The target is a DUF86 domain-containing protein from Alphaproteobacteria.

Target sequence: MTRSKREPGDYLNDILENAVTLKSFVQGLSFDDFSADMKTQYAVARALEIIGEATKRIPEDIRNSNPHIPWRKMAGMRDVLTHEYEGVSASILYHTATNEIDQIIEPLRAVVAALDQSD

Starting nanobody, numbered sequentially: EVQLVESGGGLVQPGGSLRLSCAASGSTFSTYLKAWYRQAPGKGRELVAGIFSDGNTNYADSVKGRFTISRDNAKNTLYLQMNSLRPEDTAVYYCAFLNGLLNPDGPKYYWGQGTLVTVSS

Predicted complex (target, then binder):
């Protein structure tokens, strides 16, 4: 195994960083702008995939303590984006990025803050 | 399960107006993007307007300033007011509710059967 061990807070921060970054990618874009912009579509999809992979690394005790966060759907995003193309369209990416991702940002900040204060 | 029924389509002259309605039945709508799509002959289905759960709206550039999406949450009804209609607005208009990747039920579209709008002189 070539990967060094990381703390749960590192994966949570990866999720947060990518969530905030993908919002910036779509800021000010109409759907027509987004639909014509394959570069931005790929960037959004990649950020969602990273969020999905990082979520798989979050320990179960943290996930169980925070059941209001959609951990299972977050963890599954990479699989949907890479293996189930018929279910993912520019409309779904745009709606996820412009509407749904906001719902996880502040709850995840609270989880990170709680971990930092456990010392 | 959501069932969507559109109404209000028809034939109208350029510069005219129509108001489309989409009646929704079923139980849980708070998490869906509610939207109007259209499909012109020989083209794919495209987003026309969307309204998010917080009331924010989004429009295709081609309809900005002419079309207005709105909703009545008490009646589970979605509307599209179409003003200053042009021949290029001719299409079958579909009501849609959709979920993204983070929704427990998603990603998924629910579609109505469509209502034809023809803009012709």
């Amino acid at each position: 195994m070539t990967r060094s061990k990381r703390e749960p807070g590192d994966y949570l921060n990866d999720i947060l960083e990518n969530a905030v970054t993908l919002k910036s990618f779509v800021q000010g874009l109409s759907f027509d702008d987004f639909s014509a912009d394959m570069k931005t579509q790929y960037a959004v999809a990649r950020a969602l995939e990273i969020i999905g992979e990082a979520t798989k690394r979050i320990p179960e005790d943290i996930r169980n303590s925070n059941p209001h966060i959609p951990w299972r759907k977050m963890a599954g995003m990479r699989d949907v984006l890479t293996h189930e193309y018929e279910g993912v369209s520019a409309s779904i990416l745009y709606h996820t990025a412009t509407n749904e991702i906001d719902q996880i940002i502040e709850p995840l900040r609270a989880v990170v803050a709680a971990l930092d204060q456990s010392d | 399960e959501v069932q969507l029924v559109e109404s209000g389509g028809g034939l109208v002259q350029p510069g005219g107006s129509l108001r489309l309605s989409c009646a929704a039945s079923g139980s849980t709508f708070s998490t869906y993007l509610k939207a109007w799509y259209r499909q012109a002959p020989g083209k794919g289905r495209e987003l026309v307007a969307g309204i998010f759960s917080d009331g924010n709206t989004n429009y295709a550039d081609s309809v900005k300033g002419r079309f207005t999406i709105s909703r009545d949450n008490a009646k589970n009804t979605l509307y599209l007011q179409m003003n200053s209609l042009r021949p290029e607005d001719t299409a079958v208009y579909y009501c849609a509710f959709l979920n993204g990747l983070l929704n427990p039920d998603g990603p998924k579209y629910y579609w109505g059967q469509g209502t034809l709008v023809t803009v012709s002189s």

All structures and binding effects here are computed predictions, not experimental findings.

## Candidate 1

If the binder takes Leu102Val + Gly106Asn, it is predicted to bind less strongly. In the starting template, CDR3's Leu102 rests against the target's Met74, Met77, Glu100 and Ile101, while Gly106's backbone hydrogen-bonds to target Lys73. The candidate has no reliable pose, but valine may be too short for that greasy patch.

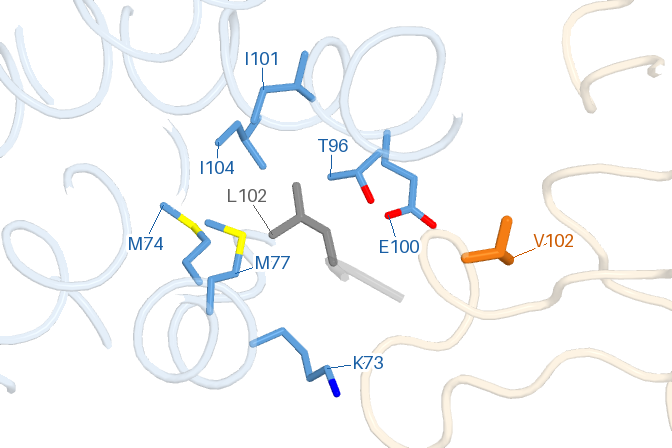
Leu102Val overlaid on the earlier pose near target Met74, Met77 and Ile101, with the old side chain gray, the new orange and target residues blue. Throughout, dashed lines are the polar contacts of just the one model drawn; a bond that most other predictions lack is treated as absent in the text.

## Candidate 2

With Phe52Leu + Asn103Tyr, the modelled complex seems more loosely bound. CDR2's Phe52 lies against the target's His95 and Asn99, and Asn103 only grazes target Lys73 and Glu100. No dependable pose emerges; the lost ring or the added bulk could be responsible.

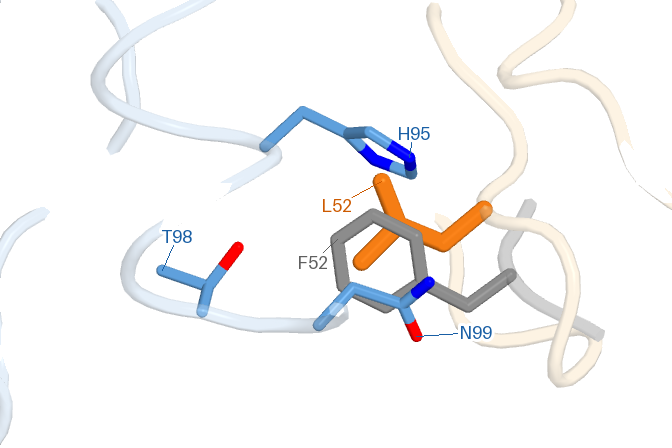
Phe52Leu near target His95, Thr98 and Asn99.

## Candidate 3

Here Ser53Thr + Tyr109Phe is examined. Predicted binding is diminished. Position 53 loses a marginal contact with target Asn99. Tyr109 hydrogen-bonds to the target's Ser89 and touches Ile92, whereas phenylalanine, lacking the hydroxyl, meets Val88 instead.

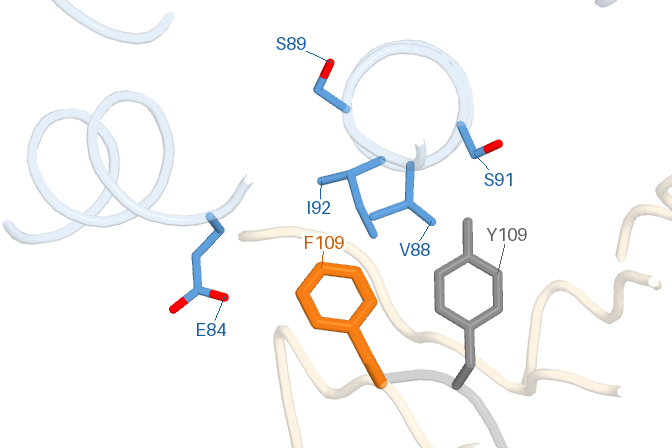
Tyr109Phe near target Val88, Ser89 and Ile92.

## Candidate 4

Given Leu98Tyr + Pro104Glu + Gly106Arg, the binder is expected to bind less strongly. In the template, Leu98 brushes target His95, Pro104 brushes target Lys73, and Gly106's backbone bonds to that lysine. All three replacements add bulk to CDR3, but with the pose uncertain, none can be singled out.

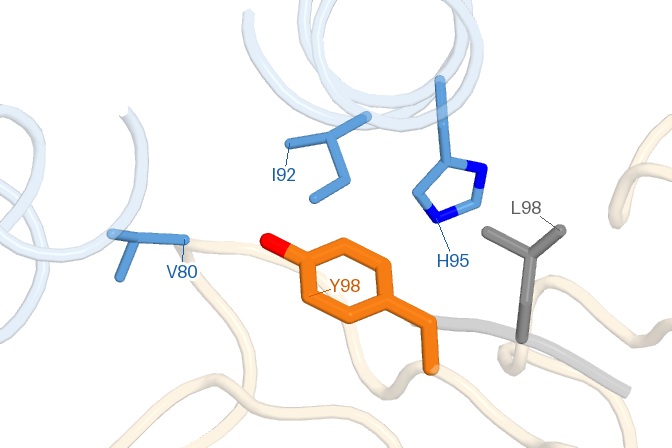
Leu98Tyr near target Val80, Ile92 and His95.

## Candidate 5

With Leu101Trp + Pro107Thr, the predicted complex seems looser. Leu101 nestles among the target's Met77, Val80, Leu81, Ile92 and Thr96, and Pro107 also touches Ile92. The candidate cannot be placed reliably. Tryptophan may overfill this hydrophobic site, and losing proline may slacken the loop.

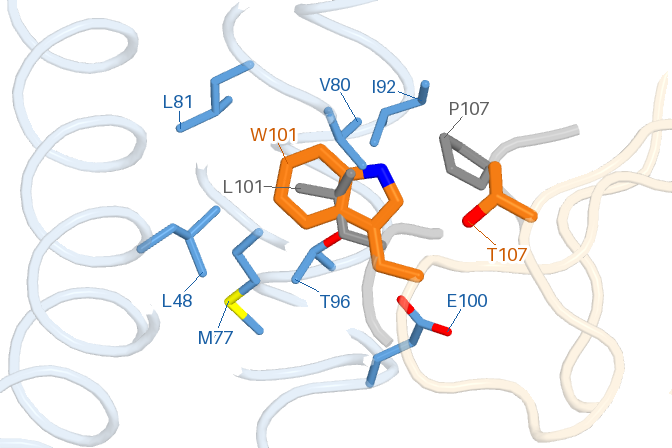
Leu101Trp + Pro107Thr near target Met77, Val80, Leu81 and Ile92.

## Candidate 6

Next is Phe52Trp + Gly106Glu. Predicted binding is greatly enhanced, and this becomes the template. The pose shifts: position 52 moves from the target's His95 and Asn99 to Phe31 and Tyr94, aromatic partners that plausibly suit a broad indole. Glu106 keeps the backbone bond to target Lys73.

The binder's Tyr32 gains hydrogen bonds to the backbone of target Ser91 and Ile92, while its Gly100 and Leu101 lose backbone bonds to target Glu100 and Thr96, respectively. Neither replacement is tested alone, so the gain belongs to the pair.

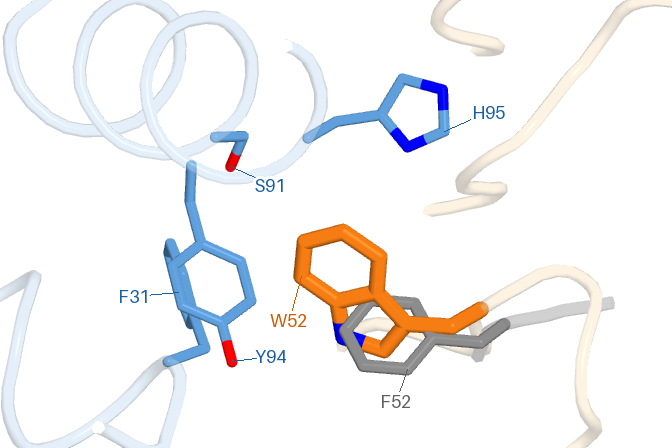
Phe52Trp near target Phe31, Tyr94 and His95, with the old binder overlaid on the new pose.

## Candidate 7

If the template takes Tyr109Val, it is predicted to bind about as strongly, and the replacement is not kept. Tyr109 now lies against target Glu84, while valine meets target Tyr85. The binder's Lys108 loses its salt bridge to Glu84, so in this pose neither that bridge nor a ring at 109 appears essential.

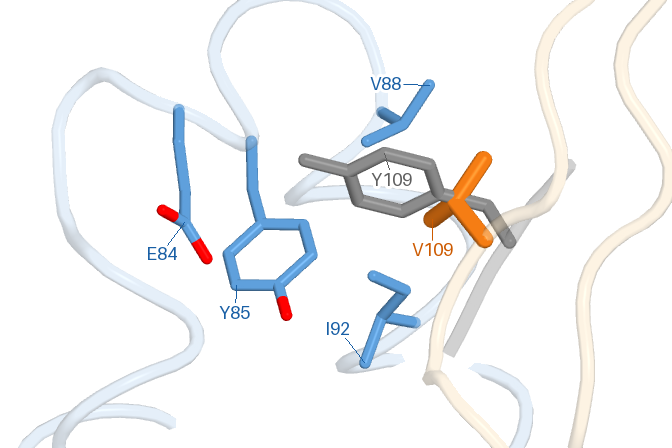
Tyr109Val near target Glu84 and Tyr85.

## Candidate 8

With Gly100His, the modelled complex seems far more loosely bound and has no trustworthy pose. The binder's Gly100 only skims the target's His95 and Glu100. Despite that light contact, the loop may need glycine's small size or backbone freedom here.

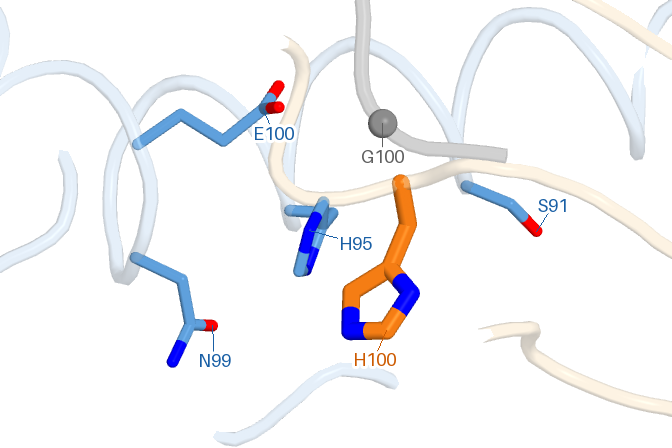
Gly100His overlaid on the earlier pose near target His95 and Glu100.

## Candidate 9

Here we have Thr31Ser + Lys108Tyr + Tyr109Asp. Computed binding is enhanced, and all three are carried forward. Position 31 has no lasting target contact either way. Position 108 gives up its salt bridge to the target's Glu84, stays against Val80 and reaches Lys73. Asp109 leaves Glu84 and hydrogen-bonds to target Tyr85.

Elsewhere, the binder's Leu101 gains target Leu81 and its Asn58 bonds to target Asp32. These gains may outweigh the lost bridge.

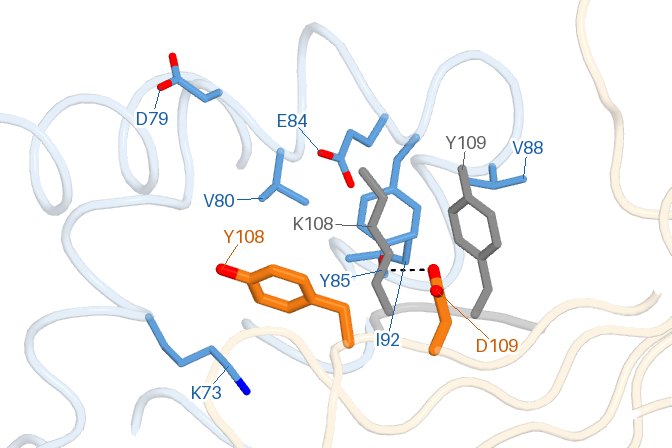
Lys108Tyr + Tyr109Asp near target Lys73, Val80, Glu84 and Tyr85.

## Candidate 10

Given Phe29Ser + Tyr108Lys + Asp109Val, the binder is expected to bind more strongly, making this the template. Position 29 stays off the interface. The restored Lys108 leaves the target's Lys73 and Val80 for Tyr85, and Val109 keeps contact with Tyr85 without the hydrogen bond.

The binder's Leu98 gains target Val88, and its Leu102 trades target Ile101 for Pro70 and Met77. Better nonpolar contact may contribute, but valine at 109 was neutral earlier, so context seems to matter.

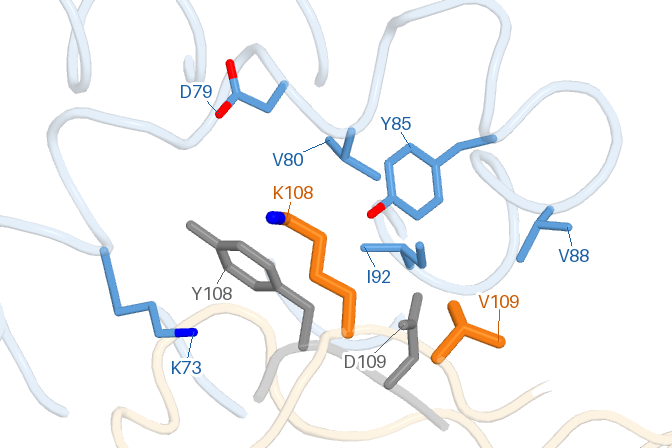
Tyr108Lys + Asp109Val near target Lys73, Val80 and Tyr85.

## Candidate 11

With Gly100Lys + Pro104Trp, the predicted complex seems much looser. Lys100 loses glycine's faint contact with target Glu100, despite its complementary charge. Trp104 covers the target's Lys73 and Gly76, where proline only grazed Lys73. However, the pose shifts, taking the binder's Trp52 off target Phe31 and Tyr94 and bringing its Asp61 near the like-charged target Asp32.

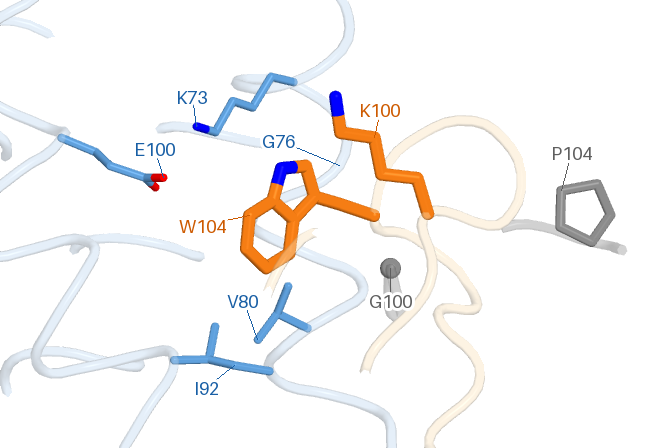
Pro104Trp + Gly100Lys near target Lys73, Gly76 and Glu100, with the old binder overlaid on the new pose.

## Candidate 12

Now consider Leu98Arg. Predicted binding is sharply diminished. Leucine sits against the target's Val88, whereas arginine merely skims Ser89 and Ser91. The binder's Tyr37, Leu47 and Asn58 also lose their respective contacts with target Ser91, Phe31 and Asp32. A long, charged side chain probably fits poorly beside this nonpolar spot.

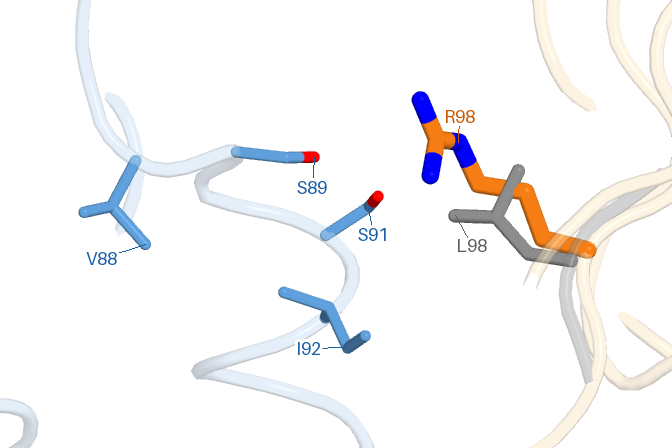
Leu98Arg near target Val88, Ser89 and Ser91.

## Candidate 13

If the template takes Tyr32Leu + Leu98Gly + Pro104Ala, it is predicted to bind far less strongly, with no settled pose. The replacements remove the ring against target His95, the side chain against target Val88 and a proline near target Lys73. Lost surface and extra loop flexibility could both contribute.

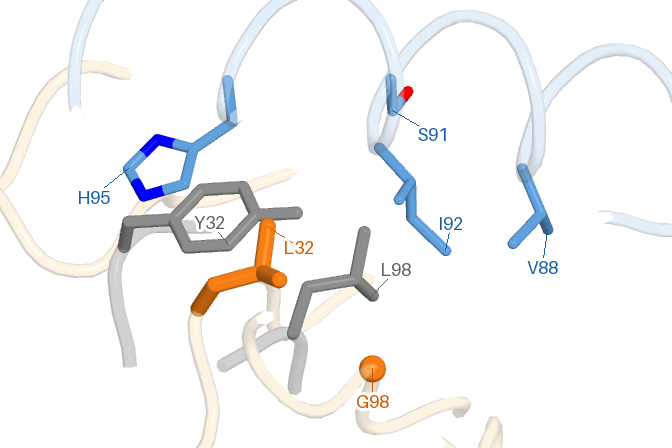
Tyr32Leu + Leu98Gly near target Val88 and His95.

## Candidate 14

With Trp52Phe + Leu101Phe + Pro104Leu, the modelled complex seems far more loosely bound. Phe52 keeps the target's Phe31 but loses Ser91, Tyr94 and His95. Phe101 retains target Met77 and the backbone bond to Glu100, but trades Ile92 and Thr96 for Val80. Leu104's new contact with target Pro70 and firmer one with Lys73 apparently cannot compensate.

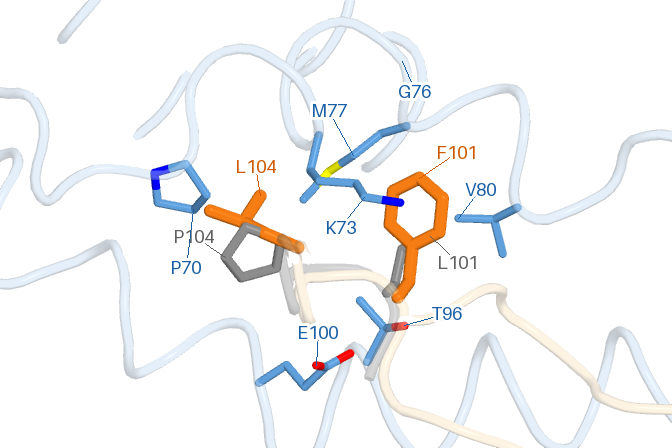
Leu101Phe + Pro104Leu near target Pro70, Lys73, Met77 and Val80.

## Candidate 15

Here Tyr32Thr + Trp52Val + Leu101Arg is examined. Computed binding is greatly diminished, and the pose is unresolved. Both rings against target His95 give way to short side chains, and a charge replaces the leucine among target Met77, Ile92 and Thr96. Any of these could be costly.

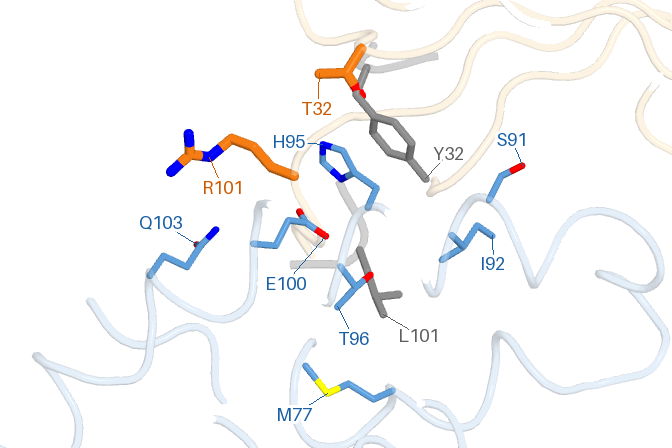
Leu101Arg + Tyr32Thr overlaid on the earlier pose near target Met77, Ile92 and His95.

## Candidate 16

Given Asn103Gly, the binder is expected to bind more strongly, and the replacement is kept. Gly103 retains asparagine's backbone bond to the target's Lys73 and adds one to Glu100, perhaps because glycine lets the loop turn more freely. The binder's Tyr32 also regains hydrogen bonding to target Ser91 and Ile92, although its Tyr37 and Asn58 lose their bonds to target Ser91 and Asp32.

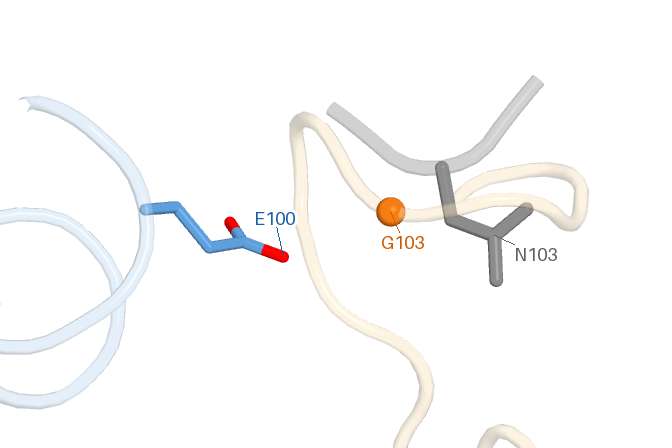
Asn103Gly near target Glu100.

## Candidate 17

With Tyr32Asn + Leu102Gly + Gly103Ile, the predicted complex seems much looser and has no credible pose. Asparagine lacks Tyr32's ring against the target's Ser91, Ile92 and His95. Glycine removes Leu102's side chain from target Met74 and Met77, and branched isoleucine may hinder the backbone bonds at 103.

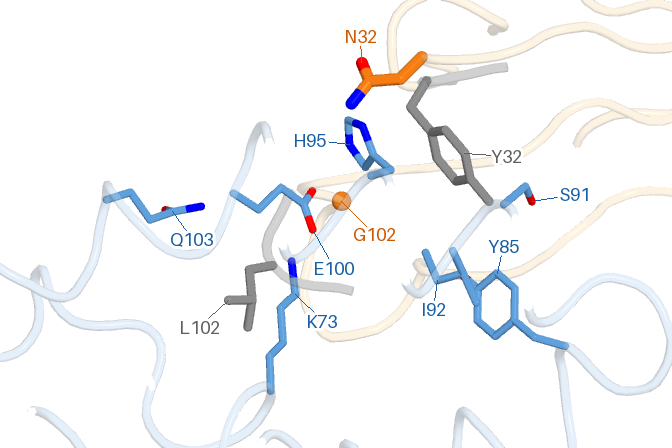
Leu102Gly + Tyr32Asn overlaid on the earlier pose near target Lys73, Ile92, His95 and Glu100.

## What the predictions favor

The best design is candidate 16, carrying Phe29Ser + Thr31Ser + Phe52Trp + Asn103Gly + Gly106Glu + Tyr109Val. It has a confidently modelled interface and far stronger predicted binding than the start.

Final sequence: EVQLVESGGGLVQPGGSLRLSCAASGSTSSSYLKAWYRQAPGKGRELVAGIWSDGNTNYADSVKGRFTISRDNAKNTLYLQMNSLRPEDTAVYYCAFLNGLLGPDEPKVYWGQGTLVTVSS

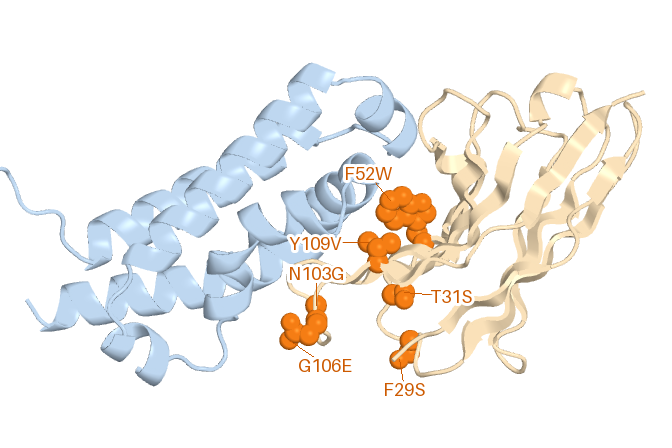
The final complex, with the target pale blue, the binder pale orange and side chains that differ from the start as orange spheres.

The predictions favor leucines in CDR3: Leu101 among the target's Met77, Val80, Leu81 and Ile92, Leu102 against Met74 and Met77, and Leu98 on Val88. They also favor large aromatics, with Trp52 against target Phe31 and Tyr94, and Tyr32 along target Ser91, Ile92 and His95. Support for 32, 52, 101 and 102 comes from contacts and combined replacements only.

Glycine suits binder positions 100 and 103, the latter bonding through its backbone to target Lys73 and Glu100. The binder's Lys64, Glu106 and Lys108 finish in salt bridges with target Asp32, Arg72 and Glu84, respectively, though 108 and 109 accept varied side chains.

Avoid bulk at binder position 100 and arginine at 98, and be wary of shrinking the aromatics or replacing the leucines. Every candidate that replaces Pro104 also fares worse, though always alongside other changes.